# Nanobody variants at the surface of methionine sulfoxide reductase MsrB

The starting design is a 115-residue nanobody modelled against peptide methionine sulfoxide reductase MsrB from the Patescibacteria group. All structures and outcomes here are computed predictions, with no experimental check.

Target sequence: MKKDEELTPEQYQVCRMRGTEAPFSGKYLENKESGMYNCVVCGSPLFSSNTKFESGTGWPSFYDVAKTGTVKLKDDSSHGMNRTEVVCTVCDAHLGHVFDDGPTDKTGKRYCINSVALDFKPKKD

Starting nanobody sequence: QLQLVESGGGLVQAGGSMRLSCAASRNIIPYEMGWHRQAPGKQRELVAKILGGNTHYADSVKGRFTISRDNTKNTVYLQMNSLKVEDTAVYYCAASFPQARPDYWGQGTQVTVSS

Predicted starting complex, target first:
């Protein structure tokens, strides 16, 4: 688990201060590789590449979590907005938000996640 | 609840410039604001978006269009330079909470670029 001082300023702003990275800026937005997206702070597996899909929103999007209970959901009324915040269960790092506008032939969910909060581990062939 | 009204559209010659405005009925500070367009027979596409001080542009308009916002006037602008016939479309102002899809749309304003 990374200490707060081991985080980059951008990682700290997103993961600890609940910031949102700029749309279309994240290093994993276009990533098509097979593997696991882990929490950048604690290393917990959060999202599988198998659930990643193109949403057109400007952030990495997943229709499911890697494992039940790996994230927690919290109400987010900041700035008068109603959203559902997604946090890492182990370390409470802010990851992004979840919406009900995902693929209807899957879960119907869209986990909209900041690349800055993720550390991708490619699958070995 | 949040109403968006576009203005500034019209007819312009290719190579010309035009500025669109989007007036919002409430404070826009918490919103991601954007411009989309729909040409005849095509799908609506993102043109530009702004969140705080961060901007993003579709490849087809980079270097020619500039999105900006004036939070004190609850207004978003799209400055369109070096216009091409291909830019002819209805332009829509949109707003969403960050990471959400747009929940609020204006009625659109027609931009027609003639040769």
């Amino acid at each position: 688990m990374k200490k707060d001082e081991e985080l980059t300023p951008e990682q700290y702003q997103v993961c600890r201060m609940r910031g949102t990275e700029a749309p279309f800026s994240g290093k994993y937005l276009e990533n098509k590789e097979s593997g696991m997206y882990n929490c950048v702070v604690c290393g917990s597996p959060l999202f599988s590449s198998n659930t990643k899909f193109e949403s057109g929103t400007g952030w990495p999007s997943f229709y499911d979590v890697a494992k039940t209970g790996t994230v927690k959901l919290k109400d987010d009324s900041s700035h008068g907005m109603n959203r559902t915040e997604v946090v890492c269960t182990v370390c409470d790092a802010h990851l992004g938000h979840v919406f009900d506008d995902g693929p209807t032939d899957k879960t119907g969910k869209r986990y909209c996640i900041n690349s800055v909060a993720l550390d991708f581990k490619p699958k070995k062939d | 609840q949040l109403q968006l009204v576009e203005s500034g559209g019209g007819l312009v010659q290719a190579g010309g410039s035009m500025r669109l405005s989007c007036a919002a009925s409430r404070n826009i500070i918490p919103y991601e604001m954007g411009w989309h367009r729909q040409a005849p027979g095509k799908q609506r596409e993102l043109v530009a978006k702004i969140l705080g001080g961060n901007t993003h542009y579709a490849d087809s308009v980079k270097g020619r269009f500039t999105i900006s916002r004036d939070n004190t006037k609850n207004t978003v602008y799209l400055q369109m330079n070096s216009l091409k016939v291909e830019d002819t479309a209805v332009y829509y102002c949109a707003a969403s909470f960050p990471q959400a899809r747009p929940d609020y749309w204006g009625q659109g304003t027609q931009v027609t670029v003639s040769s």

Residues are numbered sequentially along each chain, not by an antibody scheme. The binder's CDR3 makes most of the contacts. Its Q99 lies against target T20, W59, F99 and C112 and forms hydrogen bonds with target H97, R110, C112 and N114. Binder R101 makes a salt bridge with target D101, while binder F97 and P98 meet target M81 and R83. CDR2 and framework residue L46 cover the target loop from A22 to F24.

## Round 1: E32I

If E32I is made in the starting design, the binder is predicted to bind the target worse. E32, in CDR1, only grazes target P23 and W59. Isoleucine would seem to suit these nonpolar rings, but the variant cannot be placed reliably, so its contacts offer no explanation. The starting design remains the baseline.

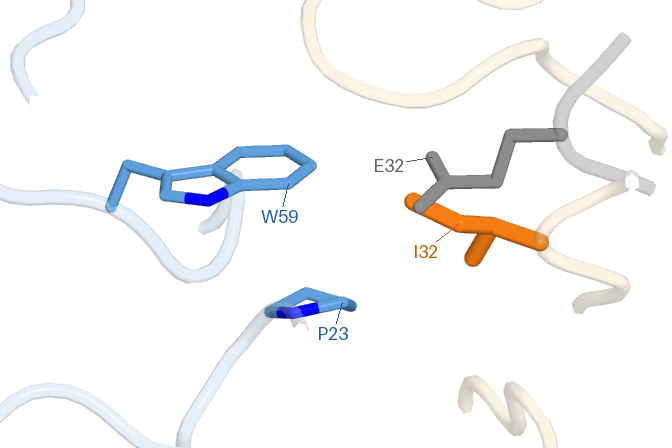
E32I beside target P23 and W59, with the old side chain in gray, the new one in orange and target residues in blue. Here and below, any dashes link polar atoms that lie close in one sampled model; the discussion ignores those that don't recur across predictions.

## Round 2: L51W/N54S

Swapping in L51W/N54S is expected to make the nanobody a stronger binder. In CDR2, W51 rests against target P23 as leucine did, while S54 has less contact with target A22 than asparagine had. Binder R101 also loses its contact with target T57. The broad indole ring may cover the proline better, but neither swap is tested alone. The pair becomes the baseline.

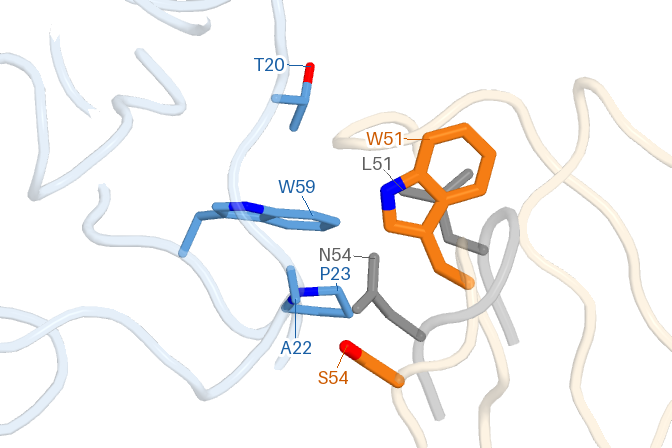
L51W/N54S with target T20, A22, P23 and W59.

## Round 3: R101T

As far as predicted binding goes, R101T is strongly detrimental. In the baseline, this CDR3 arginine pairs with target D101 and donates a hydrogen bond to the backbone of target S55, despite the positive charge of target R110 nearby. Threonine has neither the charge nor the reach, which may be why the model finds no dependable binding position.

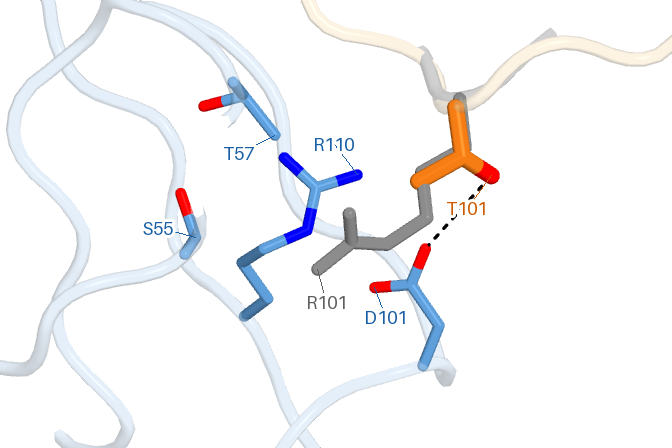
R101T with target S55, T57, D101 and R110.

## Round 4: W51K

Variant W51K is predicted to be sharply affinity-lowering. The swap replaces the ring lying against target P23 with a flexible, charged chain, and the binder's placement becomes uncertain. This target loop probably favors a broad nonpolar partner, and the baseline keeps W51.

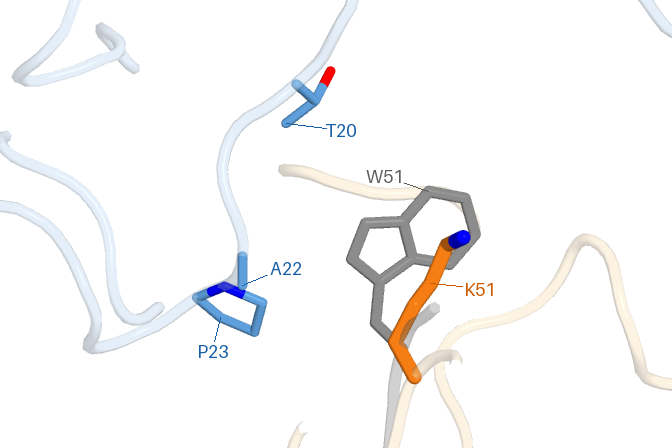
W51K beside target T20, A22 and P23.

## Round 5: F97Y

If F97Y is made, the binder is expected to bind about equally well. In CDR3, F97 lies against target H79, M81 and R83. Tyrosine keeps the last two and trades the histidine contact for a hydrogen bond to the backbone of target G80. The exchange brings no clear gain, so F97 stays.

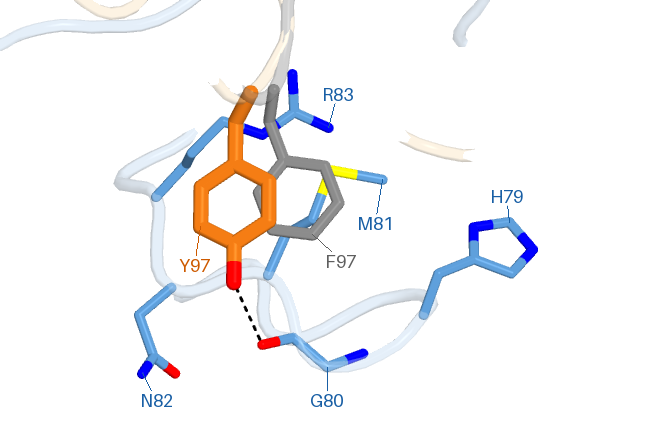
F97Y along the target segment from H79 to R83.

## Round 6: K49Y

Swapping in K49Y leaves a weaker binder in the prediction. The CDR2 lysine donates a hydrogen bond to the backbone of target T57. Tyrosine gives this up to lie against target P23 and F24, and binder W51 gains contact with target T20. The added contact does not pay off, perhaps because a bulky ring fits poorly here, and the swap is dropped.

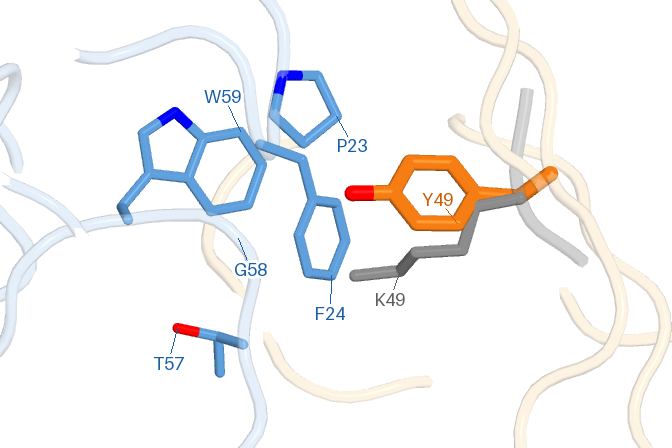
K49Y with target P23, F24, T57 and W59.

## Round 7: R101Y

For modelled binding, R101Y is highly detrimental. Tyrosine is much larger than threonine, but it too cannot form the salt bridge with target D101, and no reliable complex emerges. Size alone appears to be no substitute for arginine's charged tip.

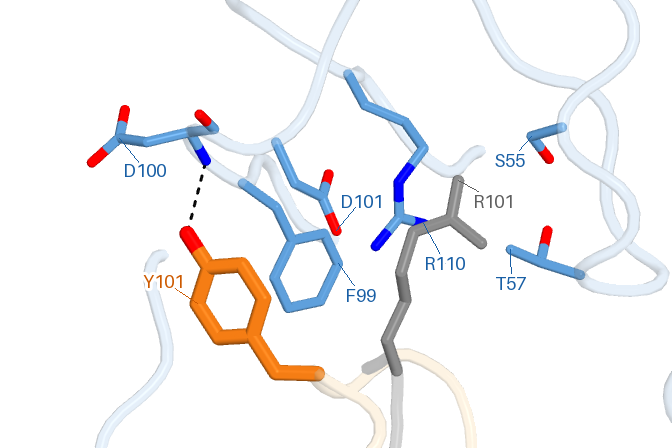
R101Y with target S55, T57, F99, D101 and R110.

## Round 8: H56M/R101I

Variant H56M/R101I is computed to be strongly affinity-lowering. It replaces both the CDR2 histidine that touches target F24 and the arginine that engages target S55 and D101, leaving no trustworthy binding geometry. The earlier rounds make loss of arginine the likelier cause, though the two effects are not separated. Neither swap is kept.

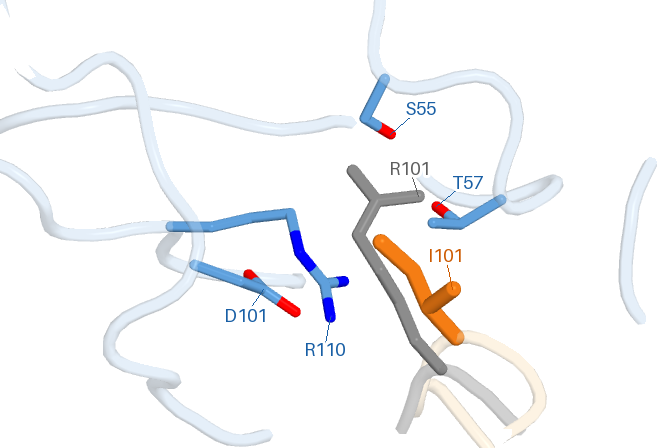
The R101I swap with target S55, T57, D101 and R110.

## Round 9: E32I

If E32I is made on the baseline carrying L51W/N54S, the binder is predicted to bind better. Where glutamate only skims target P23 and W59, isoleucine settles against both, a plausible match of nonpolar surfaces. Binder W51 shifts from target P23 to T20 and A22.

The same swap is unfavorable in round 1, so its value appears to depend on the CDR2 changes, possibly because I32 and W51 meet the same target loop. E32I joins the baseline.

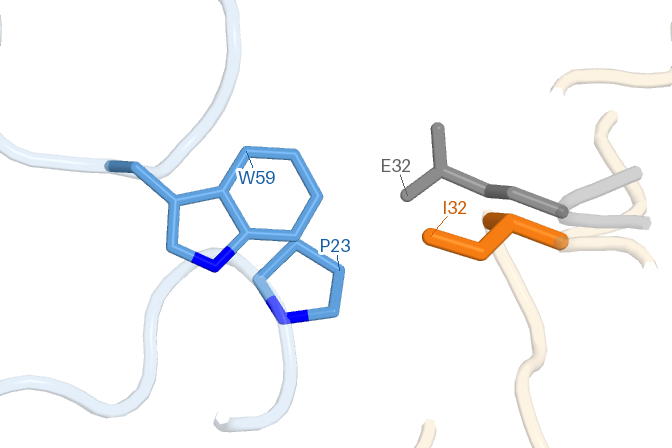
E32I with target P23 and W59.

## Round 10: H56M/F97S

Swapping in H56M/F97S is expected to weaken binding. M56 still touches target F24, and S97 keeps contact with target M81 while adding R83. Binder P30, Y31 and W51 gain contacts with target H79, M81 and P23, respectively, but binder L46 loses target F24. Removing two rings may cost more than the rearrangement returns, although neither swap can be blamed alone. The baseline is unchanged.

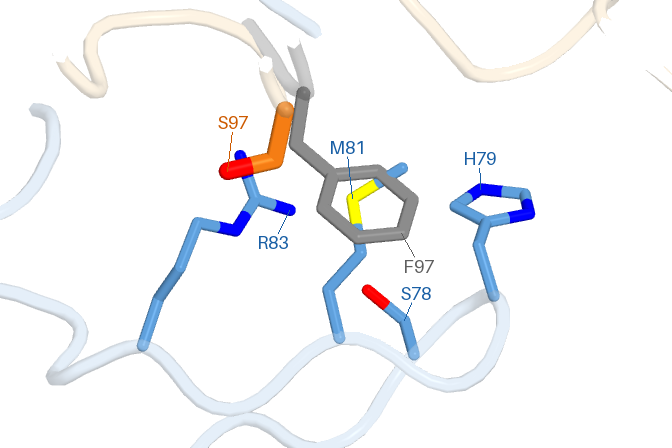
The F97S swap with target S78, H79, M81 and R83.

## Round 11: A100N

As far as computed binding goes, A100N is detrimental. Both side chains at this CDR3 position touch target F99, and binder W51 regains target P23, so the contacts show no obvious loss. One possibility is that a polar amide sheds water beside the phenyl ring without gaining a hydrogen bond. A100 stays.

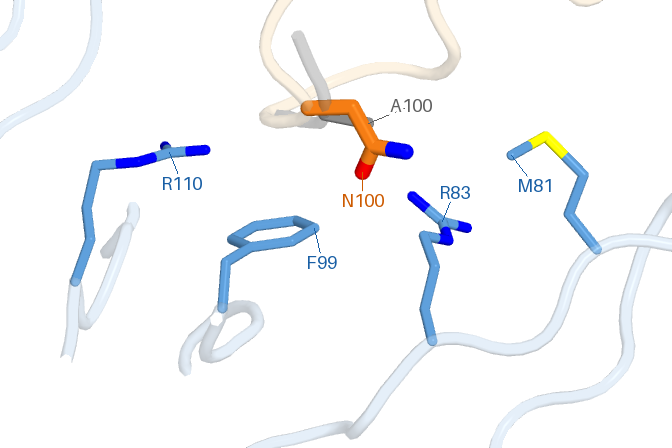
A100N with target M81, R83, F99 and R110.

## Round 12: K49N

Variant K49N is predicted to be affinity-enhancing. Asparagine loses lysine's hydrogen bond to the backbone of target T57 and only brushes target P23 and F24. Meanwhile, binder W51 adds target P23 to its contacts with T20 and A22. A compact, neutral residue may let the tryptophan settle while avoiding the cost of partly burying a charge. K49N is carried forward.

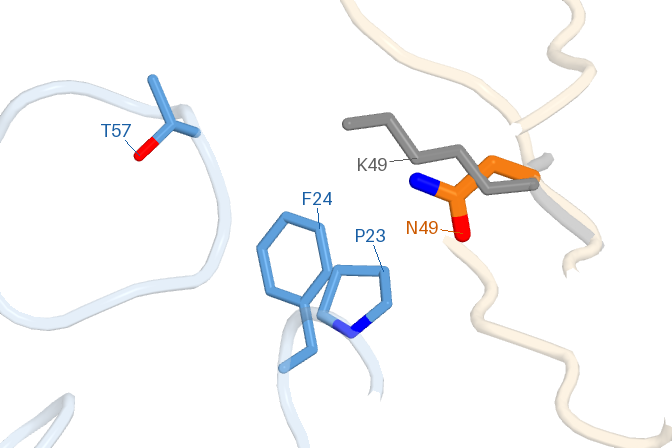
K49N with target P23, F24 and T57.

## Round 13: F97W

If F97W is made, modelled binding stays about the same. In this baseline F97 rests against target M81, and tryptophan reaches target H79 as well. As with tyrosine, a different aromatic ring is tolerated without clear benefit, and F97 is retained.

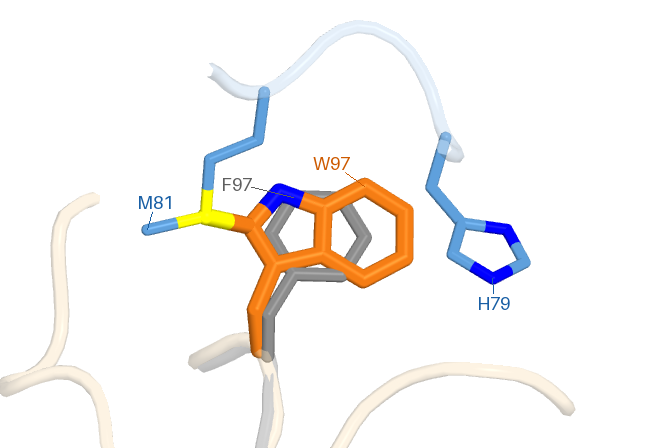
F97W beside target H79 and M81.

## Round 14: P98G/R101I

Swapping in P98G/R101I is predicted to leave a far weaker binder. In the baseline, P98 touches target T20 and its backbone forms a hydrogen bond with target R83. Glycine may loosen CDR3 just as isoleucine removes the salt bridge with target D101. The variant cannot be positioned with confidence, the share due to P98G is unknown, and both swaps are dropped.

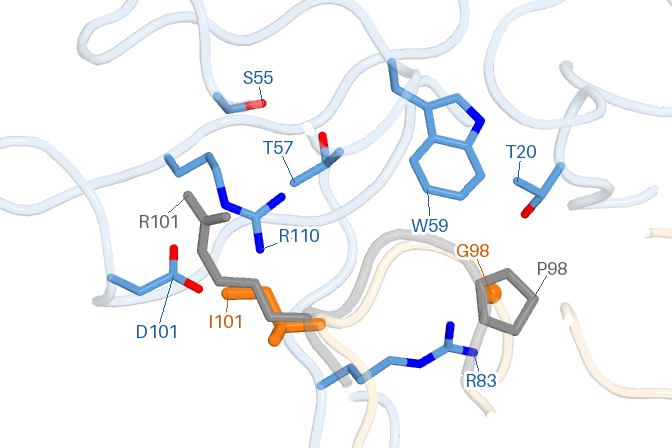
P98G/R101I with target T20, S55, R83 and D101 among the surrounding residues.

## Round 15: N49R/F97I

For predicted binding, N49R/F97I is detrimental. R49 restores the hydrogen bond to the backbone of target T57, and I97 touches target H79 and R83 in addition to M81. These gains do not explain the decline. A long, charged residue at binder position 49, the missing ring at 97, or both could be responsible. The baseline stands.

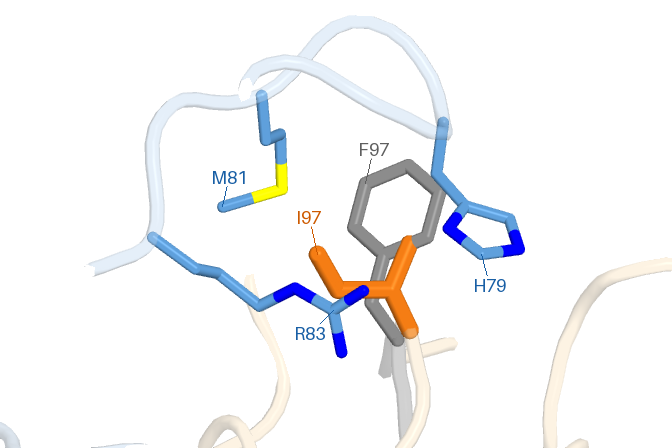
The F97I swap with target H79, M81 and R83.

## Round 16: R101T

Variant R101T, now made on the baseline that includes I32 and N49, is computed to be affinity-lowering. Threonine makes only glancing contact with target T57, D101 and R110, losing both the salt bridge and the hydrogen bond to target S55. The penalty is smaller than in round 3, perhaps because the rest of the interface now holds the binder in place. R101 stays.

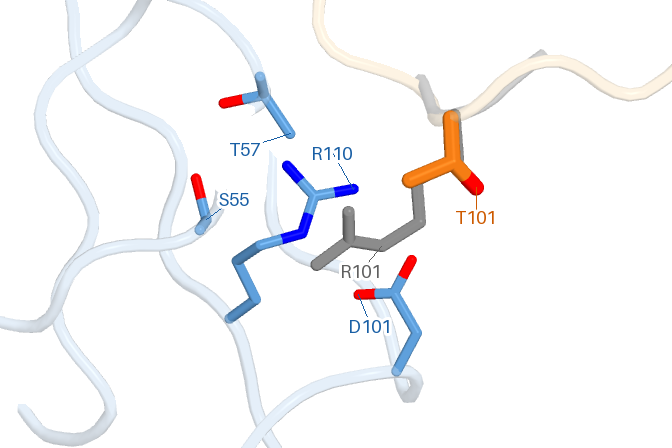
R101T beside target S55, T57, D101 and R110.

## Round 17: F97G/P98N

If F97G/P98N is made, the binder is expected to bind far worse. G97 retains little contact with target M81, and binder I32 loses target P23. N98 preserves proline's contacts and even adds a hydrogen bond to target T20. Lost aromatic surface and a more flexible CDR3 are both plausible causes, and the pair is not kept.

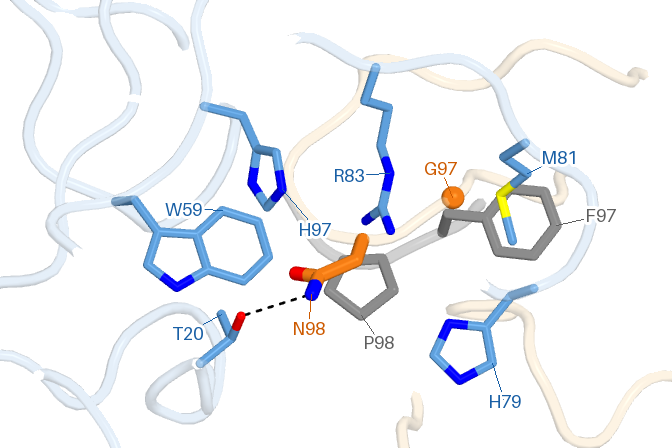
F97G/P98N with target T20, W59, H79, M81, R83 and H97.

## Round 18: H56Y

Swapping in H56Y is predicted to leave about as good a binder. Tyrosine lies against target F24 just as histidine does, and its hydroxyl gains no partner on the target. Either ring seems adequate, and the baseline keeps H56.

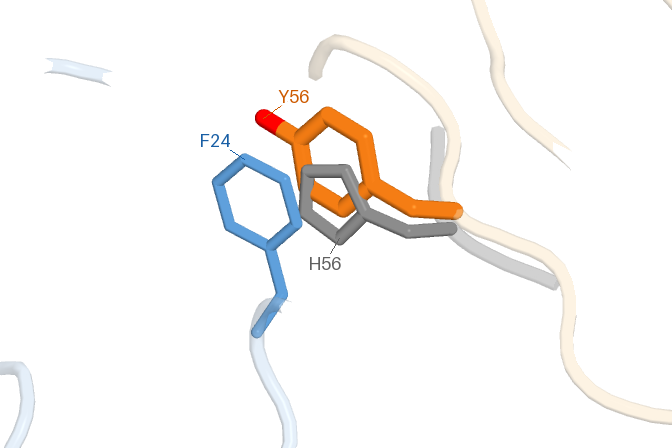
H56Y beside target F24.

## Round 19: N49D

As far as modelled binding goes, N49D is severely detrimental. Asparagine lightly touches target P23 and F24, and aspartate grazes only F24, a difference too small to explain the result. Since the two are nearly the same size, the likely cost is a negative charge near a nonpolar patch. N49 is retained.

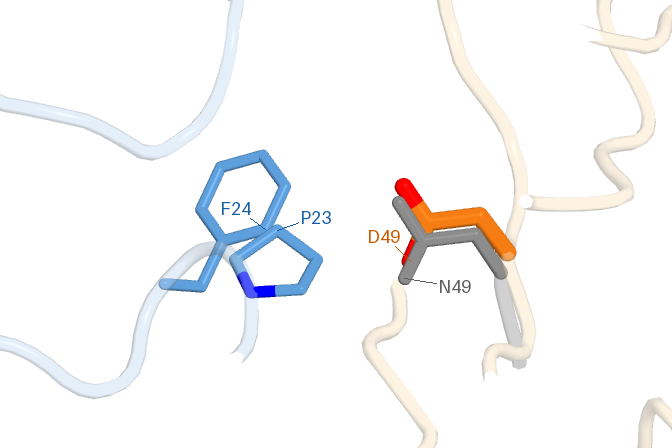
N49D beside target P23 and F24.

## The best design and what the target favors

The best design in the series is the baseline set in round 12, E32I/K49N/L51W/N54S. It is predicted to bind far better than the starting design, and its interface is modelled with confidence.

Final nanobody sequence: QLQLVESGGGLVQAGGSMRLSCAASRNIIPYIMGWHRQAPGKQRELVANIWGGSTHYADSVKGRFTISRDNTKNTVYLQMNSLKVEDTAVYYCAASFPQARPDYWGQGTQVTVSS

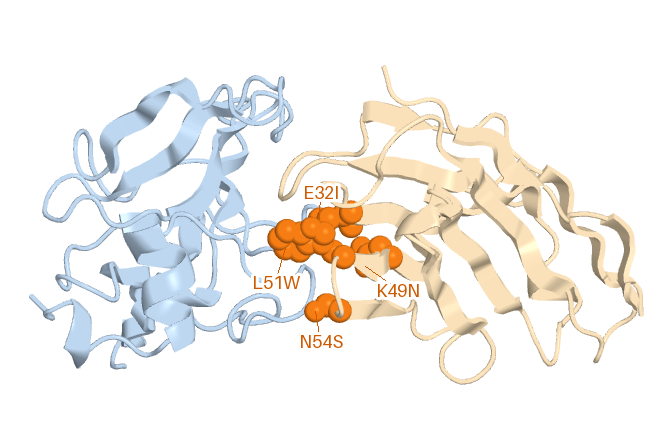
The final complex, with the target in pale blue, the binder in pale orange and the side chains changed by E32I/K49N/L51W/N54S as orange spheres.

The predictions favor a CDR3 that keeps R101, whose length and charge suit target D101 and the S55 backbone. Every variant lacking it fares worse. Binder Q99 makes the richest set of contacts, though it is never varied. At binder position 97, phenylalanine, tyrosine and tryptophan serve about equally against target M81, and at position 100 alanine is preferred to asparagine beside target F99. Variants that lose P98 or the ring at 97 also fare worse, but each carries a second swap.

Along the target loop from T20 to F24, the predictions favor nonpolar cover. On the binder this means tryptophan at 51, introduced together with S54, and isoleucine at 32, which helps only once that pair is present. Histidine or tyrosine at 56 suits target F24. Binder position 49 does best with compact, neutral asparagine, even at the price of a hydrogen bond. The changes to avoid are charge or bulk at 49, lysine at 51 and loss of the arginine at 101.